Target: Phosphogluconate dehydrogenase NAD-binding putative C-terminal domain-containing protein, from Agaricomycetes

Target sequence: MSYAGLSKGITGLFITIILAAHANSPATSEALLQELNDSQPELLARIIRTVPAMIPKAYRWVGEMEEIAGFVGGGEGEIYQGMAKVFGRVEASVATGNDDVERLQEFVEAAKRRKGI

Starting binder: GPSPAEERRQEFFRRDYKEVSVKAEANPNPEVQRALARLREAFAQPYTPATVRLLDELAELLQ

All structures and outcomes here are computed predictions, with nothing measured in an assay.

## Variant 1

Problem: With the starting binder as the reference, what follows from Y to E at position 47, V to Q at 52 and D to R at 56?

Solution: The variant ranks far worse and has no reliable pose. Binder Y47 and V52 rested against target R60, while D56 formed salt bridges with target K8 and R60. Arginine may repel those positive residues.

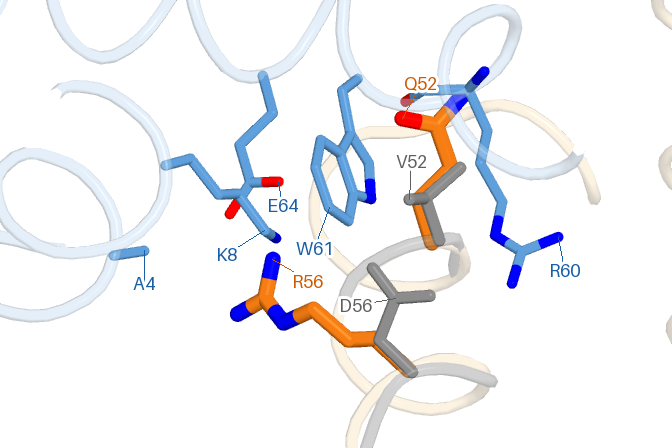
Edits D to R at 56 and V to Q at 52, overlaid on the reference pose near target K8 and R60, with old side chains gray, new ones orange and target residues blue. Only one of the repeated predictions is pictured each time, with dashes for its possible hydrogen bonds; the discussion ignores those that don't recur across predictions.

## Variant 2

Problem: How do R to L at position 9 and D to G at 16, in helix 1, fare?

Solution: Predicted binding is far worse, and the binder's placement is uncertain. The edits remove the charges that paired R9 with target E91 and D16 with target R60, a likely cost.

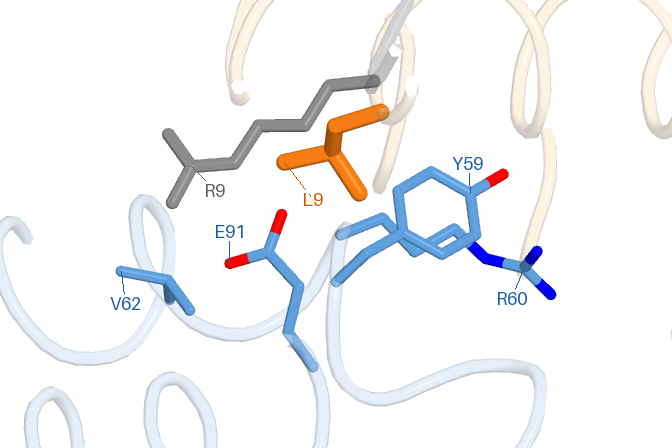
R to L at 9, overlaid on the reference pose near target Y59 and E91.

## Variant 3

Problem: What about R to L at position 9, F to Q at 13 and D to T at 56?

Solution: This ranks far worse, with no dependable pose. Giving up the salt bridges of binder R9 and D56, or the ring of F13 against target R60, could be responsible.

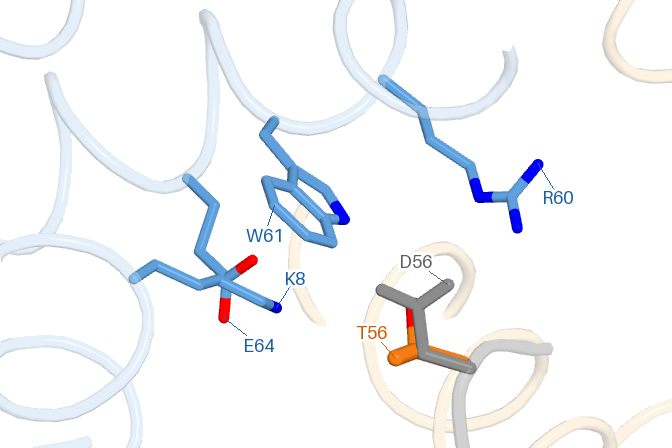
D to T at 56, overlaid on the reference pose near target K8 and R60.

## Variant 4

Problem: What comes of F to L at position 12, D to N at 56 and A to D at 59?

Solution: The variant is predicted to bind far better and becomes the reference. Binder L12 preserves the contacts with target Y59. In helix 3, neutral N56 hydrogen-bonds to target R60 and E64, plausibly relieving the repulsion between D56 and E64. Binder D59 adds salt bridges to target K57 and R60, while binder E60 takes over target K8. No edit can be credited alone.

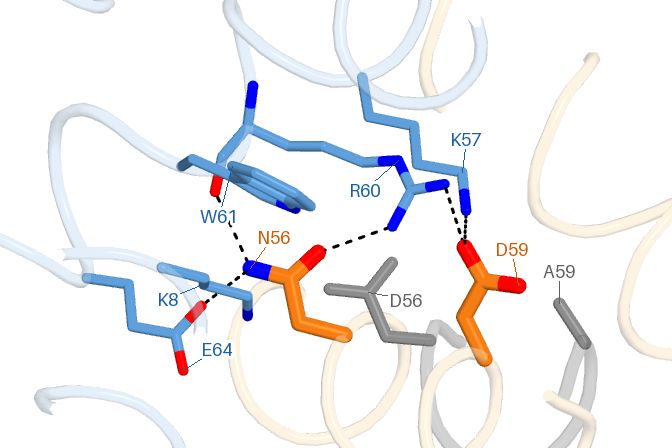
D to N at 56 and A to D at 59, near target K57, R60 and E64.

## Variant 5

Problem: Do R to K at position 15 and E to F at 60 matter?

Solution: The ranking is about level, so the reference stays. Binder R15 only grazed target P56. F60 trades the salt bridge to target K8 for packing against target Y3 and S7, perhaps an even exchange.

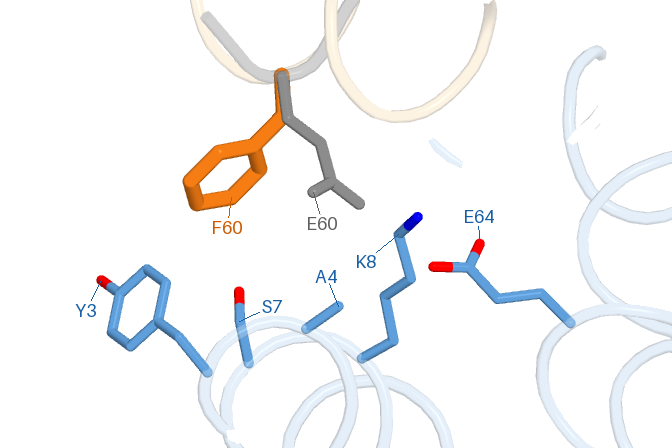
E to F at 60, near target Y3, S7 and K8.

## Variant 6

Problem: What happens with L to I at position 12 and N to D at 56?

Solution: It ranks far worse. Binder D56 regains its salt bridges but puts negative charge beside target E64 again. Binder I12 and F13 lose their backbone hydrogen bonds to target Y59, so either edit could be costly.

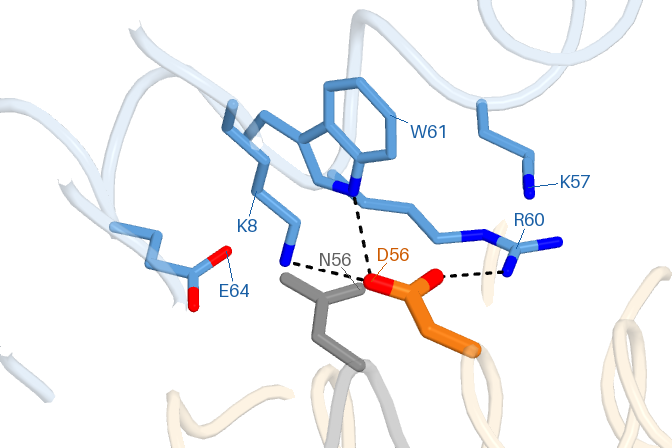
N to D at 56, near target K8, R60 and E64.

## Variant 7

Problem: How do R to I at position 15 and D to L at 59 compare?

Solution: Far worse binding is predicted, without a trustworthy pose. Leucine cannot replace the salt bridges from binder D59 to target K57 and R60, probably the larger loss.

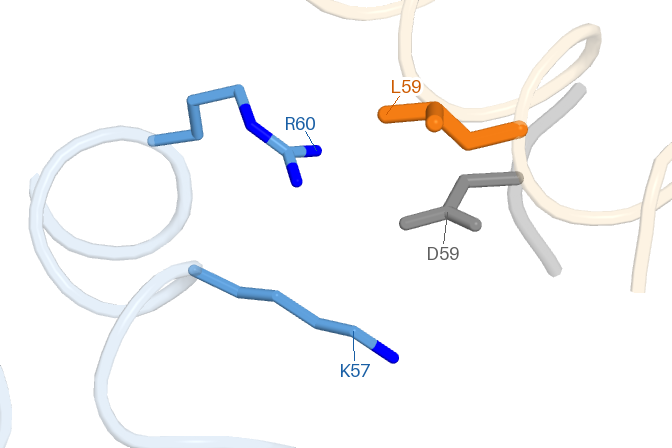
D to L at 59, near target K57 and R60.

## Variant 8

Problem: What do E to A at position 11 and E to D at 60 do?

Solution: The pair ranks better and joins the reference. Binder position 11 stays clear of the target, and the shorter D60 keeps the salt bridge to target K8. Binder D16 now packs against target R60, but the contacts offer little explanation.

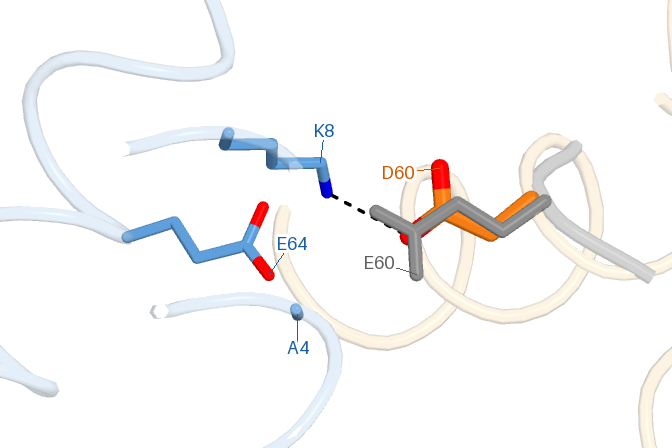
E to D at 60, near target K8 and E64.

## Variant 9

Problem: What follows from E to R at position 7, V to I at 20, F to R at 43 and P to Y at 46?

Solution: Predicted binding is better, and all four edits carry forward. Among them only I20 reaches the target, brushing R60. Binder Y47 gains packing against target Y59 while D16 loses its packing against target R60. The benefit may be indirect.

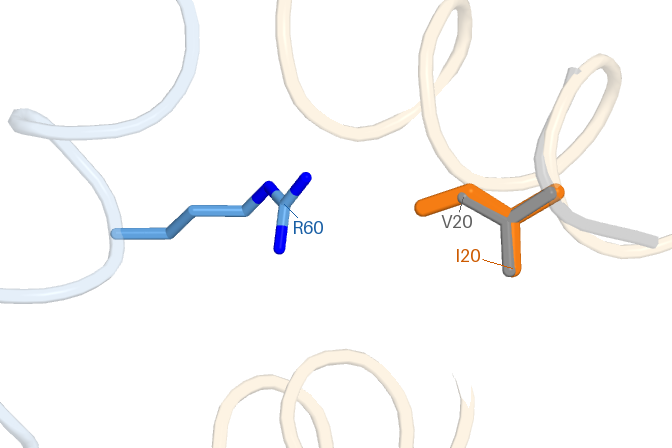
V to I at 20, near target R60.

## Variant 10

Problem: What about I to D at position 20, P to K at 49, N to E at 56 and D to F at 60?

Solution: This ranks far worse. Binder K49 gains a salt bridge to target E67, but D20 and F60 make no lasting contact. E56 pairs with target K8 and R60 yet, like aspartate, may be repelled by target E64.

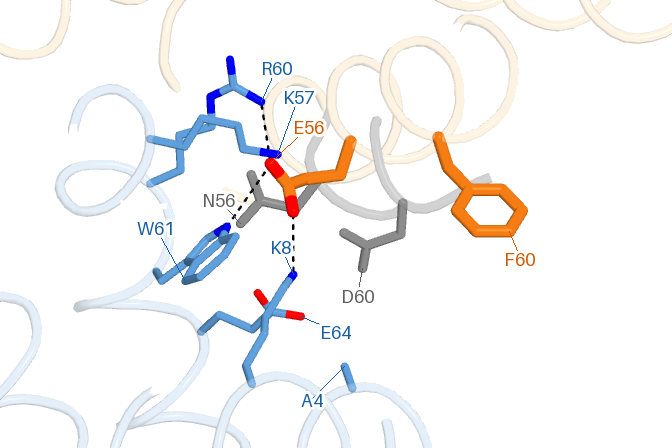
N to E at 56 and D to F at 60, near target K8, R60 and E64.

## Variant 11

Problem: How do F to Y at position 13, D to E at 16 and Y to R at 47 fare?

Solution: The variant is predicted to bind far worse. Binder Y13 and E16 keep their predecessors' contacts. In the loop, R47 loses the tyrosine's packing and hydrogen bond with target Y59, a likely cause. Binder L12 also loses its hydrogen bond there.

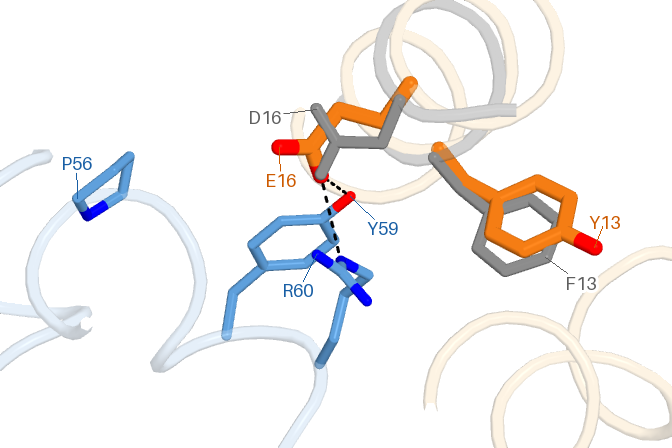
D to E at 16 and F to Y at 13, near target Y59 and R60.

## Variant 12

Problem: What comes of R to E at position 9, Y to W at 47, L to F at 55 and D to S at 59?

Solution: It ranks far worse. Binder E9 faces like-charged target E91, W47 lacks the hydrogen bond to target Y59's backbone, and S59 forms no salt bridge. New aromatic packing against target R60 apparently cannot compensate.

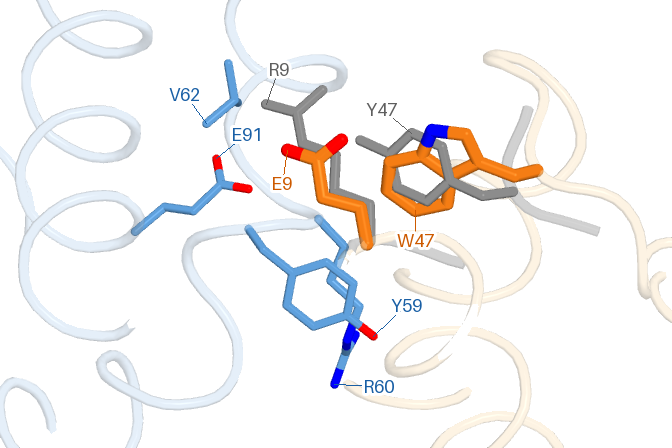
R to E at 9 and Y to W at 47, near target Y59, R60 and E91.

## Variant 13

Problem: What happens with R to K at position 9, L to V at 55 and D to N at 59?

Solution: Binding is predicted to be far worse. Binder K9 still pairs with target E91 but leaves target Y59. V55 packs against target R60, while neutral N59 only hydrogen-bonds to target K57. Both arginine's shape and aspartate's charge may matter.

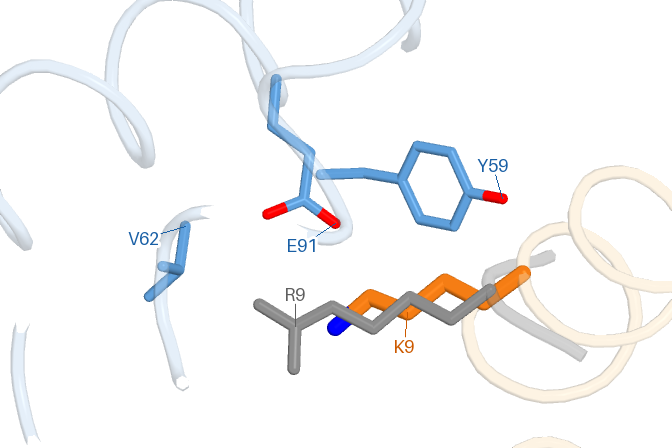
R to K at 9, near target Y59 and E91.

## Variant 14

Problem: What do R to H at position 8 and D to R at 59 do?

Solution: They rank far worse, leaving the pose unresolved. Binder R8 lay against target A95. Arginine at binder position 59 would face positive target K57 and R60, probably turning attraction into repulsion.

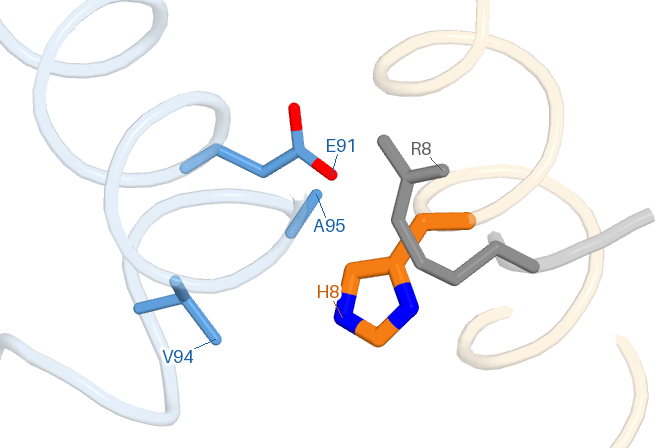
R to H at 8, near target E91 and A95.

## Variant 15

Problem: How do R to N at position 8, R to Y at 53 and D to E at 59 compare?

Solution: The ranking is far worse. Binder E59 retains its salt bridges, but N8 loses target A95 and Y53 cannot pair with target E67. The lost arginines may explain this, though glutamate's extra length could contribute.

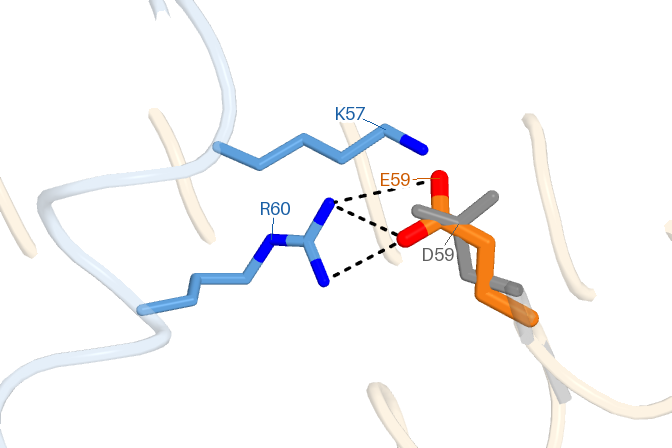
D to E at 59, near target K57 and R60.

## Variant 16

Problem: What about I to D at position 20 and D to P at 59?

Solution: Predicted binding is far worse, with no credible placement. Proline removes the charge facing target K57 and R60 and may distort helix 3. Binder I20's light contact with target R60 is also at stake.

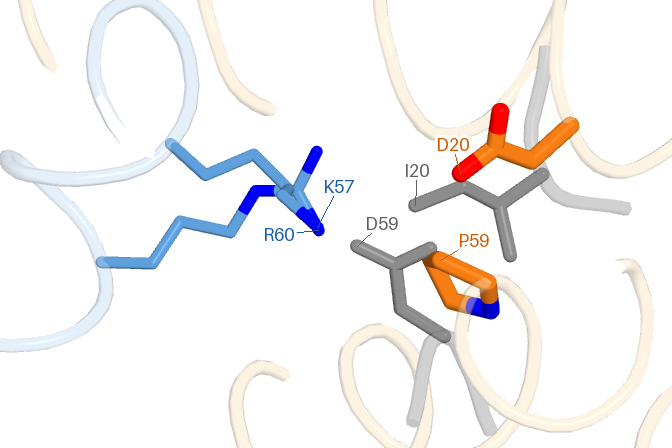
D to P at 59 and I to D at 20, near target K57 and R60.

## Variant 17

Problem: What follows from R to Q at position 9 and D to T at 16?

Solution: The variant ranks far worse. Binder Q9 and T16 hydrogen-bond to target E91 and Y59 respectively, but their salt bridges and packing against Y59 are gone. Polarity alone seems insufficient.

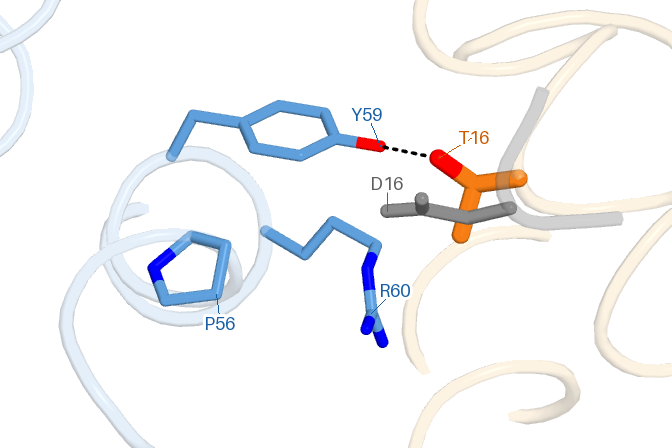
D to T at 16, near target Y59 and R60.

## Variant 18

Problem: How do R to E at position 53 and N to A at 56 fare?

Solution: They are predicted to bind far worse. Binder E53 loses target E67, and A56 cannot hydrogen-bond to target R60 or E64. Binder D59 and D60 also lose target K57 and K8, suggesting that helix 3 sits less securely.

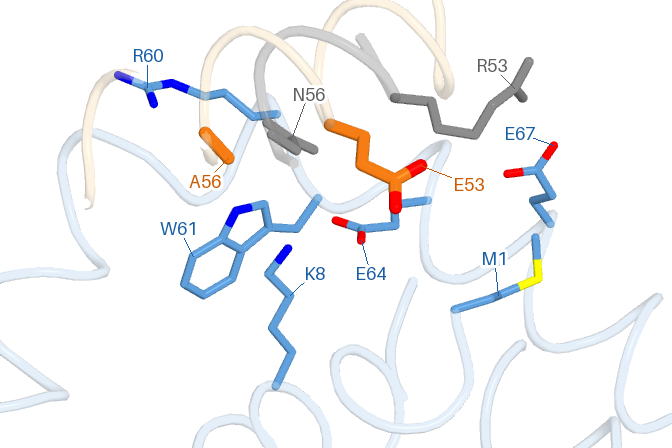
N to A at 56 and R to E at 53, near target R60, E64 and E67.

## Variant 19

Problem: What comes of L to I at position 12, F to M at 13, R to K at 53 and N to L at 56?

Solution: It ranks far worse and has no convincing pose. Leucine cannot make the side-chain hydrogen bonds of binder N56, and the helix 1 edits may disturb the fit around target Y59.

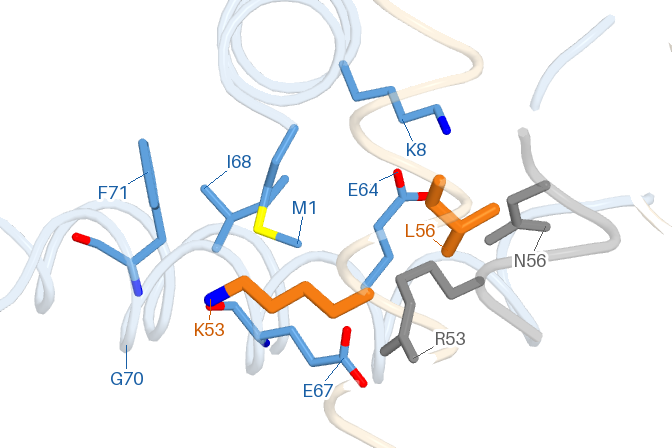
N to L at 56 and R to K at 53, overlaid on the reference pose near target E64 and E67.

## What the target wants

The best design is variant 9, which includes the edits from variants 4 and 8 and ranks far better than the start.

Final binder: GPSPAERRRQALFRRDYKEISVKAEANPNPEVQRALARLREARAQYYTPATVRLLNELDDLLQ

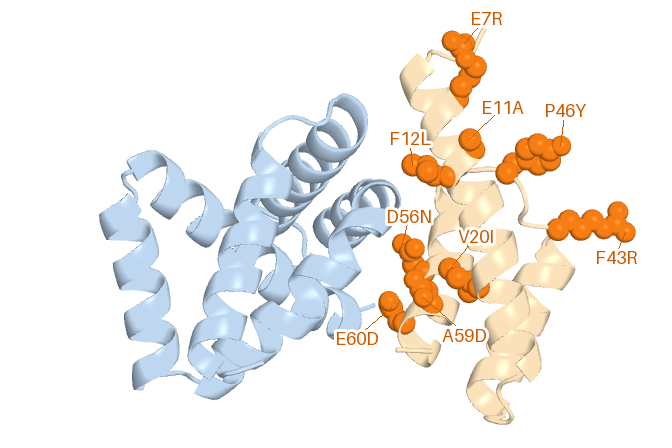
The final complex, with the target pale blue, the binder pale orange and changed side chains as orange spheres.

The predictions favor surrounding target Y59 with binder R9, L12, F13, D16 and Y47, through packing and hydrogen bonds. They favor arginine at binder positions 9 and 53 for target E91 and E67, and aspartate at 16 and 59 for target R60, with D59 also reaching target K57. Binder position 56 suits neutral asparagine, which links target R60 and E64. Binder R8, V52 and D60 support these contacts, although position 60 can tolerate phenylalanine.

Because edits came in groups, individual preferences remain inferences. The predictions favor avoiding charge at binder position 56, keeping the negative charges at 16 and 59, and treating even similar replacements around target Y59 with caution.